# Designing a minibinder for PrtN

The starting design is a 67-residue minibinder that rests mainly against loops of PrtN, the pyocin activator protein from Pseudomonas. All structures and binding effects described here come from computation, not measurement.

Target sequence: MQEHIEIETLASELEDDLVDRYGLMLGSTALWRELGYASHEAFRKAKQRGRIEVPLFDVPNRRGSFALSKEVATWIAKQRFAPAKQADAMQKEAH

Starting design: PLTRFERDVLRAMRNARRKGYSADTIFGIGLATWDELLREGDPEAEAASLAGLKRLFRRVMREPLNQ

Folding the sequences together gives this model.
Amino acid sequence: MQEHIEIETLASELEDDLVDRYGLMLGSTALWRELGYASHEAFRKAKQRGRIEVPLFDVPNRRGSFALSKEVATWIAKQRFAPAKQADAMQKEAH
Amino acid sequence: PLTRFERDVLRAMRNARRKGYSADTIFGIGLATWDELLREGDPEAEAASLAGLKRLFRRVMREPLNQ
Repeated sequence: MQEHIEIETLASELEDDLVDRYGLMLGSTALWRELGYASHEAFRKAKQRGRIEVPLFDVPNRRGSFALSKEVATWIAKQRFAPAKQADAMQKEAH
Repeated sequence: PLTRFERDVLRAMRNARRKGYSADTIFGIGLATWDELLREGDPEAEAASLAGLKRLFRRVMREPLNQ
């Protein structure tokens, strides 16, 4: 419950920032940078392997994949809390 | 006949629906498509309304899913 509220709060703050900078969706360079990839090619490989967790869509007459700023913000917020939650909860991730 | 605005929004929403995305995601994609067309100066996007977008969304959601 409390983690969910903290994730939602951070996601809302990140969404406002992303919307202010990019509008309602991210594509091209903004998308892979905000998802934490080092390059477009790294993003493309991850997409091909099915590793992109946010919904991706195409925009007519635009190249590349797009994602909603709201959903990217939510994903980022979850990553910020997931490592701390996993560290607290896990015995050994190890293998 | 569909305007560019209507065509682009319907296509984006239909594609998202075929991918199995939630209704919230589908509607959000419609909003984002509208906002992009506004940034491009599309006259039909400038004339559009939220009620019009909701009408397009409802049209997509009522369509039978293709196999």

Binder K19, in the first helix, and Y21, in the following loop, hydrogen-bond to the backbone of target L56. Along the binder's second helix, T25 meets target P55 and E71, I29 lies against target F57 and L68, A32 and D35 cover target M25 and L24 respectively, and E36 forms a salt bridge with target R62. Each candidate changes the binder, starting from the running best.

## Around the second helix and its loop

Binder L37, in the second helix, has no steady contact with the target. What does L37→Y do to binding? It greatly strengthens predicted binding, and this candidate becomes the running best. The tyrosine only grazes target P60, but binder E36 now packs against target R62, and binder E40 gains a salt bridge to that arginine. The benefit may therefore be indirect, coming from how the helix settles.

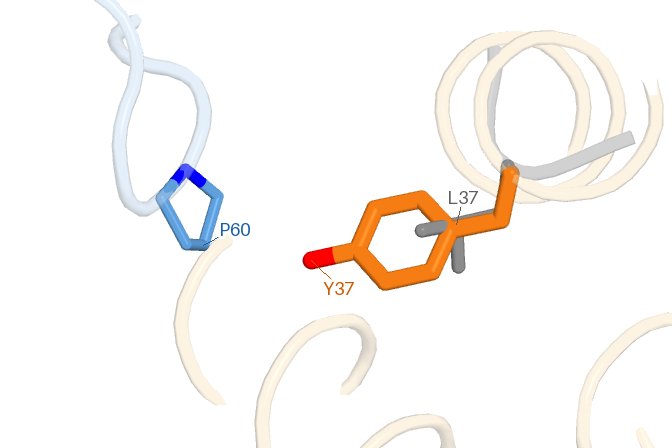
L37→Y near target P60, with the old side chain in gray, the new one in orange and target residues in blue. Only one of the repeated predictions is pictured each time, with dashes for its possible hydrogen bonds; some don't hold up in repeat predictions, and the text doesn't count them.

Further along the helix, binder R39 lightly touches target Y22 and G23. Is R39→L harmful or helpful to the complex? Very harmful, the prediction says, and no reliable pose emerges. Such light contacts hardly explain the loss, though arginine's reach or charge may matter.

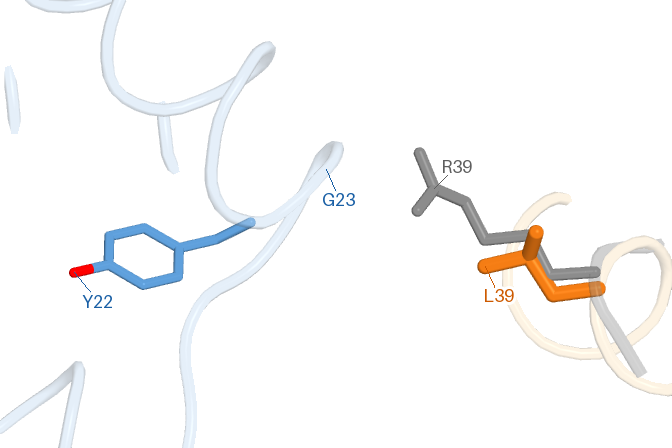
R39→L overlaid on the earlier pose, beside target Y22 and G23.

The binder's loop residue Y21 lies against target P55 and L56 and hydrogen-bonds to the latter's backbone. How does the Y21→V variant bind compared with the running best? It is predicted to bind far more weakly, and its placement is uncertain. Valine has neither the ring nor the hydroxyl, so it probably gives up both packing and bonding.

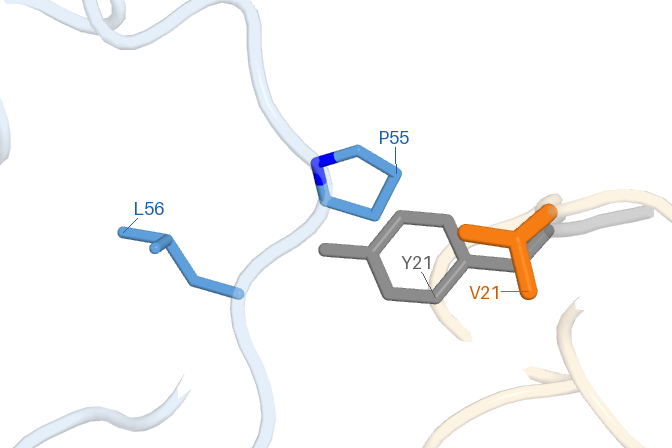
Y21→V overlaid on the earlier pose, with target P55 and L56.

Binder R11, in the first helix, rests on target P60, while I29, in the second, meets target F57 and L68. Is R11→E/I29→V worth synthesizing for tighter binding? Probably not; predicted binding looks unchanged, and neither change is kept. E11 still meets the proline, and V29 keeps target F57 but loses L68. Both positions seem tolerant, unless their effects cancel.

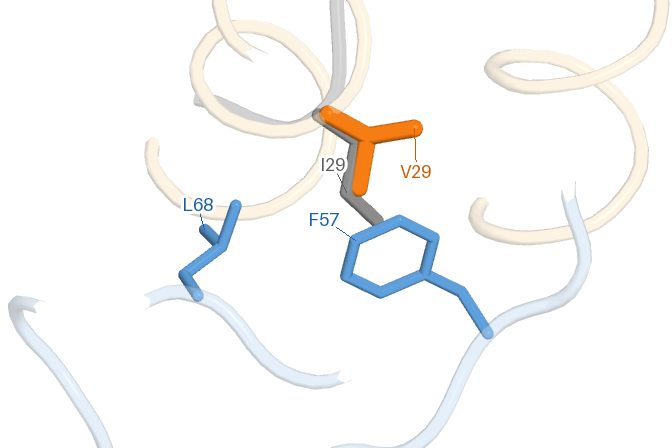
I29→V with target F57 and L68.

In the second helix, binder T25 touches target P55 and hydrogen-bonds to target E71, while Y37 grazes target P60. What happens if we go with T25→Y/Y37→F? Predicted binding gets much weaker, with no dependable pose. A rigid ring may fit poorly at position 25, or the hydroxyl at 37 may matter; this candidate cannot separate the two.

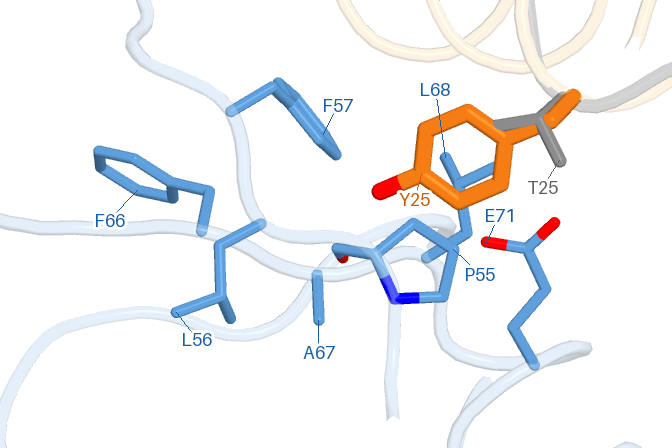
T25→Y overlaid on the earlier pose, among target residues including P55, F57, L68 and E71.

Binder A23 sits near the start of the second helix, without lasting target contact. What does A23→P do to binding? Nothing notable; computed binding holds steady, and alanine stays. Proline makes no lasting contact either, and is probably tolerated because a helix's first turn does not need the backbone hydrogen that proline lacks.

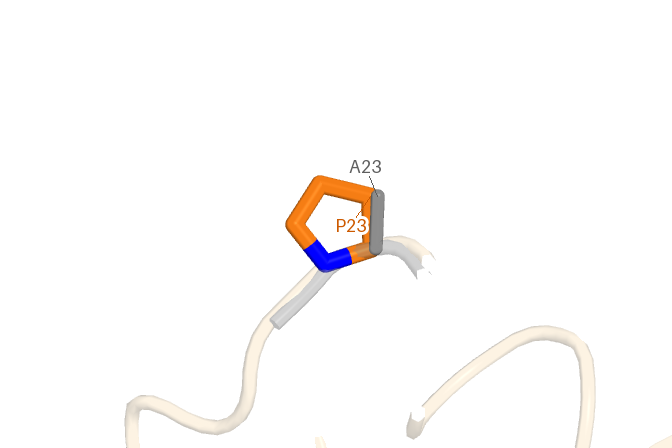
A23→P, with no target residue near enough to draw.

## Facing the target's loops

In the middle of the second helix, binder A32 nestles against target L24 and M25. Is A32→M harmful or helpful? It is predicted to be very harmful, leaving the binder without a convincing placement. Methionine suits hydrophobic neighbors chemically, so the likely problem is lack of room.

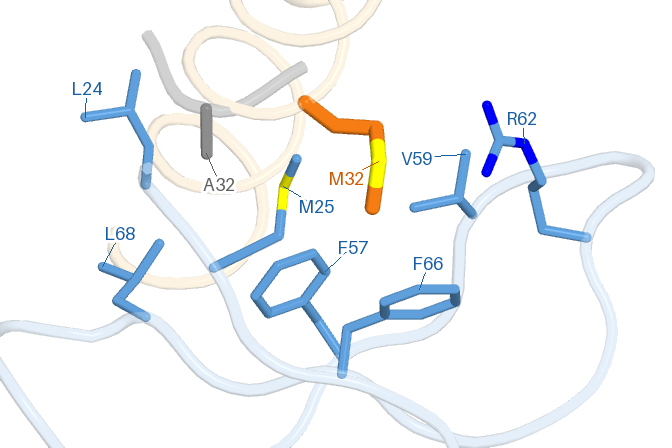
A32→M among target residues including L24, M25, F57 and V59.

Binder R39 skims target Y22 and G23. How does the R39→Y variant bind compared with the running best? Far more weakly in the prediction, with no trustworthy pose. An aromatic ring serves no better than leucine, which suggests a need for something arginine offers, such as a flexible, charged hydrogen-bond donor.

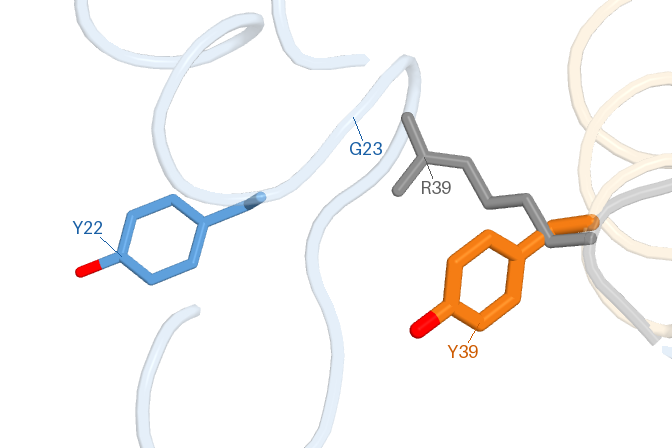
R39→Y overlaid on the earlier pose, beside target Y22 and G23.

Binder A32 presents just a methyl group to target L24 and M25. Is A32→I worth synthesizing for tighter binding? No, it is expected to bind much worse, and its pose is unresolved. Branched isoleucine and flexible methionine fare alike, so the helix probably lies too close to the target here for a large side chain.

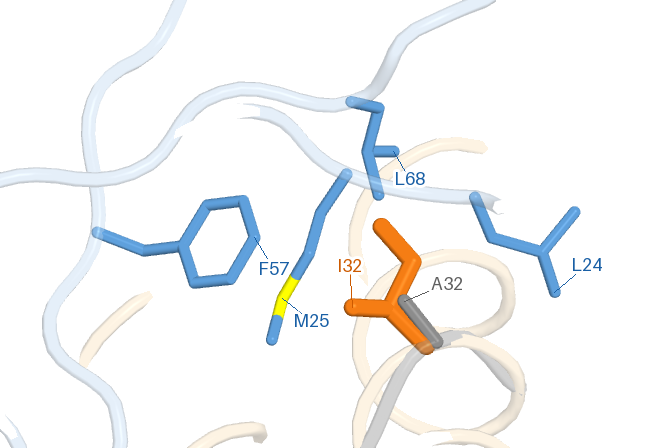
A32→I overlaid on the earlier pose, with target L24, M25, F57 and L68.

Binder Y21 covers target P55 and L56 and bonds to the backbone there. What happens if we go with Y21→T? Modelled binding gets much weaker, and no clear pose is found. Threonine has a hydroxyl, but presumably holds it too near the binder's backbone and cannot replace the ring's surface.

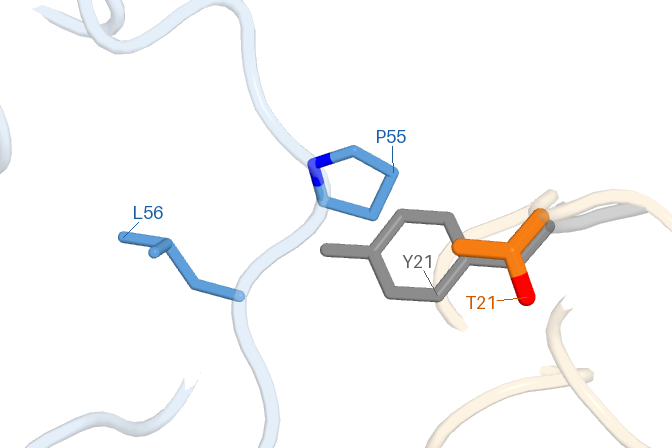
Y21→T overlaid on the earlier pose, with target P55 and L56.

## The binder's acidic side chains

Binder E36, in the second helix, presses against target M25 and forms a salt bridge with target R62. What does E36→L do to binding? It strengthens predicted binding, and the change joins the running best. Leucine only brushes target M25, V59 and R62, while neighboring binder D35 gains a hydrogen bond to the backbone of target L24. A nonpolar residue may suit this partly hydrophobic patch, and the lost salt bridge may be dispensable because binder E40 also pairs with that arginine.

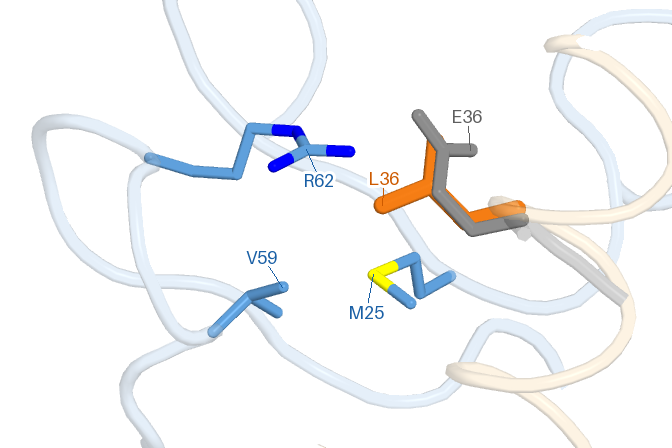
E36→L with target M25, V59 and R62.

Binder D35 now both leans on target L24 and bonds to its backbone. Is D35→V harmful or helpful? Strongly harmful in the computed complex, whose arrangement becomes uncertain. Valine's side chain cannot accept a hydrogen bond, which is the likely cost.

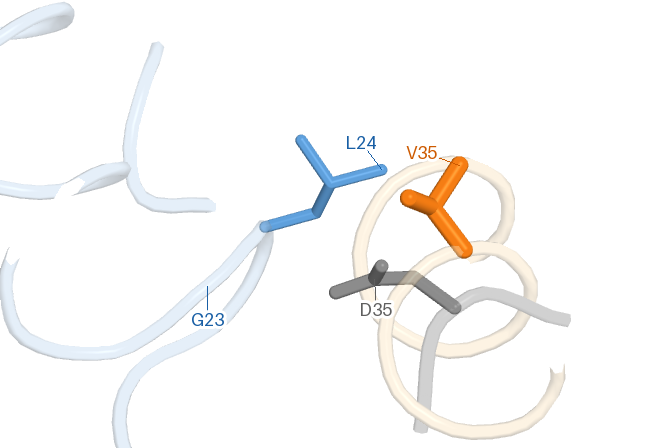
D35→V overlaid on the earlier pose, with target G23 and L24.

In the first helix, binder D8 rests against target P60. How does the D8→V variant bind compared with the running best? It is predicted to bind about equally well, so aspartate stays. Valine keeps the proline contact, and binder Y37 comes to lie against target R62 without evident benefit. The contact at position 8 does not appear to need a charge.

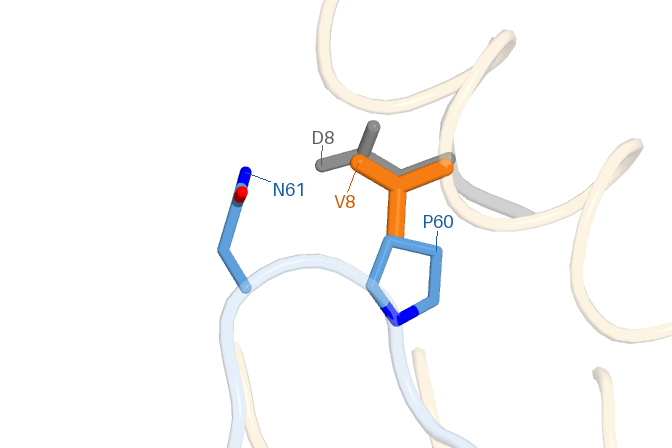
D8→V with target P60 and N61.

## Polar contacts along the second helix

Binder T25 sits against target P55 and E71, hydrogen-bonding to the glutamate, and binder T33 just reaches target M25. Is T25→R/T33→V worth synthesizing for tighter binding? Yes, likely worth it: predicted binding improves, and both changes are carried forward. R25 keeps the packing and forms a salt bridge with target E71, V33 brushes target M25 and V59, and binder R39 settles against target G23. The charge pair is a plausible cause, but valine's hydrophobic surface may also help, and neither change is tested alone.

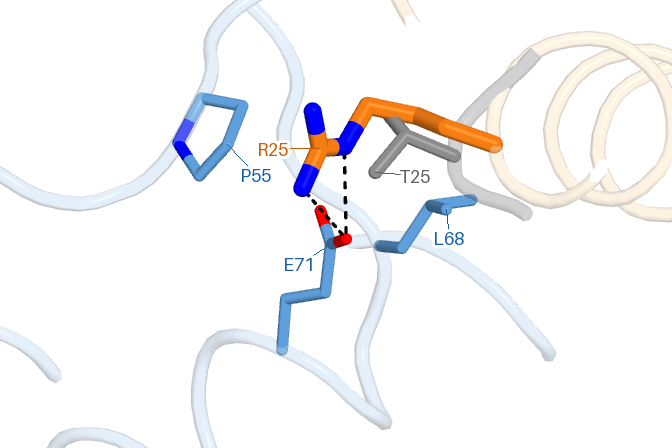
T25→R with target P55, L68 and E71.

Binder D35 still touches target L24 and bonds to its backbone. What happens if we go with D35→I? Predicted binding gets much weaker, and the binder cannot be placed reliably. Isoleucine offers more hydrophobic surface than valine, but apparently that does not replace the hydrogen bond.

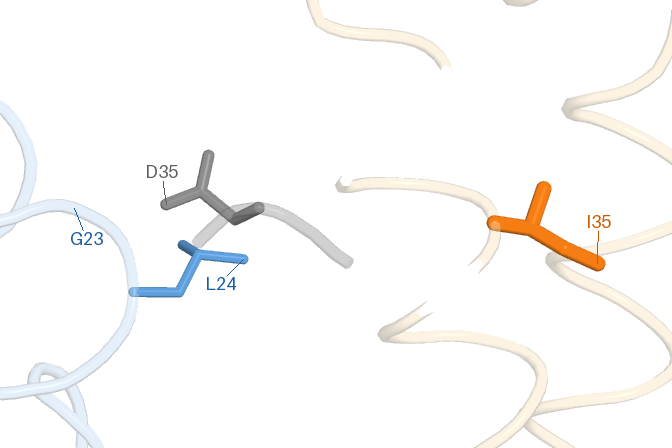
D35→I overlaid on the earlier pose, with target G23 and L24.

In this running best, binder R39 lies against target G23 and hydrogen-bonds to the backbone of target V19, in a helix. What does R39→Y do to binding here? It sharply weakens computed binding, leaving no credible pose. Tyrosine probably cannot reproduce the way arginine reaches toward the target's backbone.

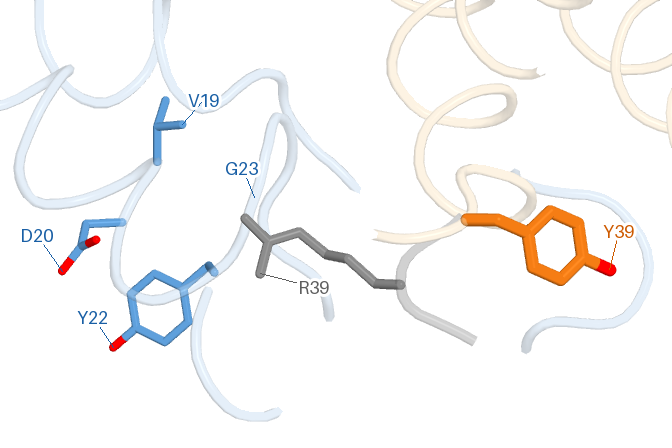
R39→Y overlaid on the earlier pose, with target V19, D20, Y22 and G23.

Binder R25 touches target P55 and pairs with target E71, while binder D35 bonds to target L24. Is R25→L/D35→V harmful or helpful? Very harmful, by prediction. L25 packs against target P55, L68 and E71, and V35 against target L24, but the salt bridge and backbone bond are gone, and binder R39 loses its packing against target G23. Since D35→V is damaging alone in an earlier candidate, leucine's share of the loss is unknown.

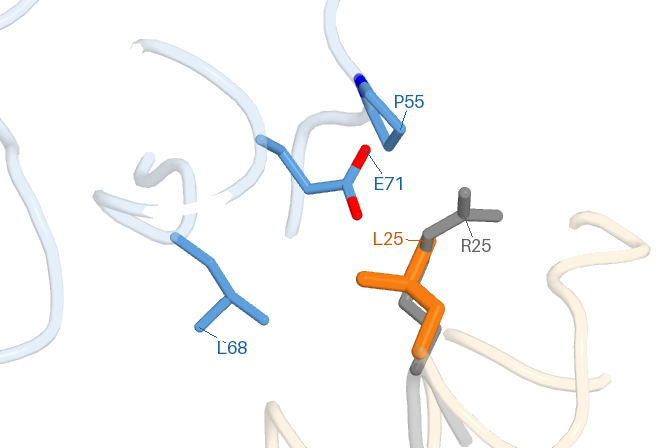
R25→L with target P55, L68 and E71.

Binder R25 offers both packing against target P55 and a positive charge to target E71. How does the R25→Y variant bind compared with the running best? It is expected to bind more weakly, so arginine stays. Tyrosine bonds to the backbone of target P55 and contacts target P55, F57, L68 and E71. However, the salt bridge disappears, as does the packing of binder Y21 against target L56 and of binder I29 against target L68. The ring seems to gain its contacts at its neighbors' expense.

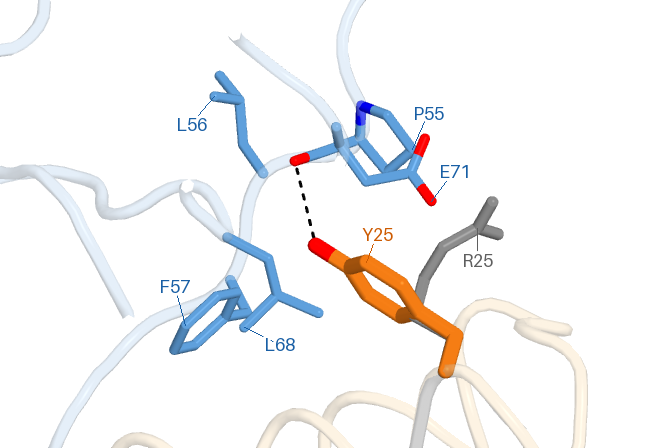
R25→Y with target P55, L56, F57, L68 and E71.

## The whole interface

The overall best design carries T25→R/T33→V/E36→L/L37→Y. It is predicted to bind far better than the start, and its interface is modelled with confidence.

Final sequence: PLTRFERDVLRAMRNARRKGYSADRIFGIGLAVWDLYLREGDPEAEAASLAGLKRLFRRVMREPLNQ

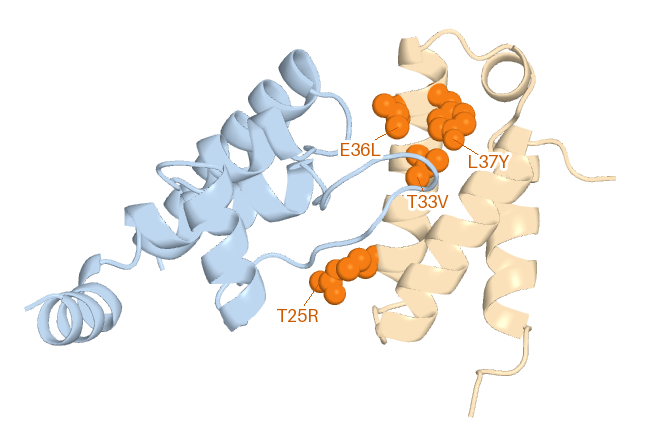
The final complex, with the target in pale blue, the binder in pale orange and side chains that differ from the start as orange spheres.

The predictions favor a binder that hydrogen-bonds to PrtN's backbone: tyrosine at 21 for target L56, aspartate at 35 for target L24, and arginine at 39 for target V19. Binder K19 adds a backbone bond and E40 a salt bridge to target R62, though neither is varied. At 25 they favor arginine facing target E71, at least together with valine at 33.

Between these polar contacts, they favor a close nonpolar fit, with an aliphatic residue at 29 against target F57, a small alanine at 32, and leucine at 36 against target M25. Tyrosine is preferred to leucine at 37 despite little direct contact, while binder positions 8, 11 and 23 appear tolerant. The predictions argue against bulk at 32, short side chains at 21, hydrophobic replacements at 35, leucine or tyrosine at 39, and tyrosine at 25, even when it adds contacts of its own.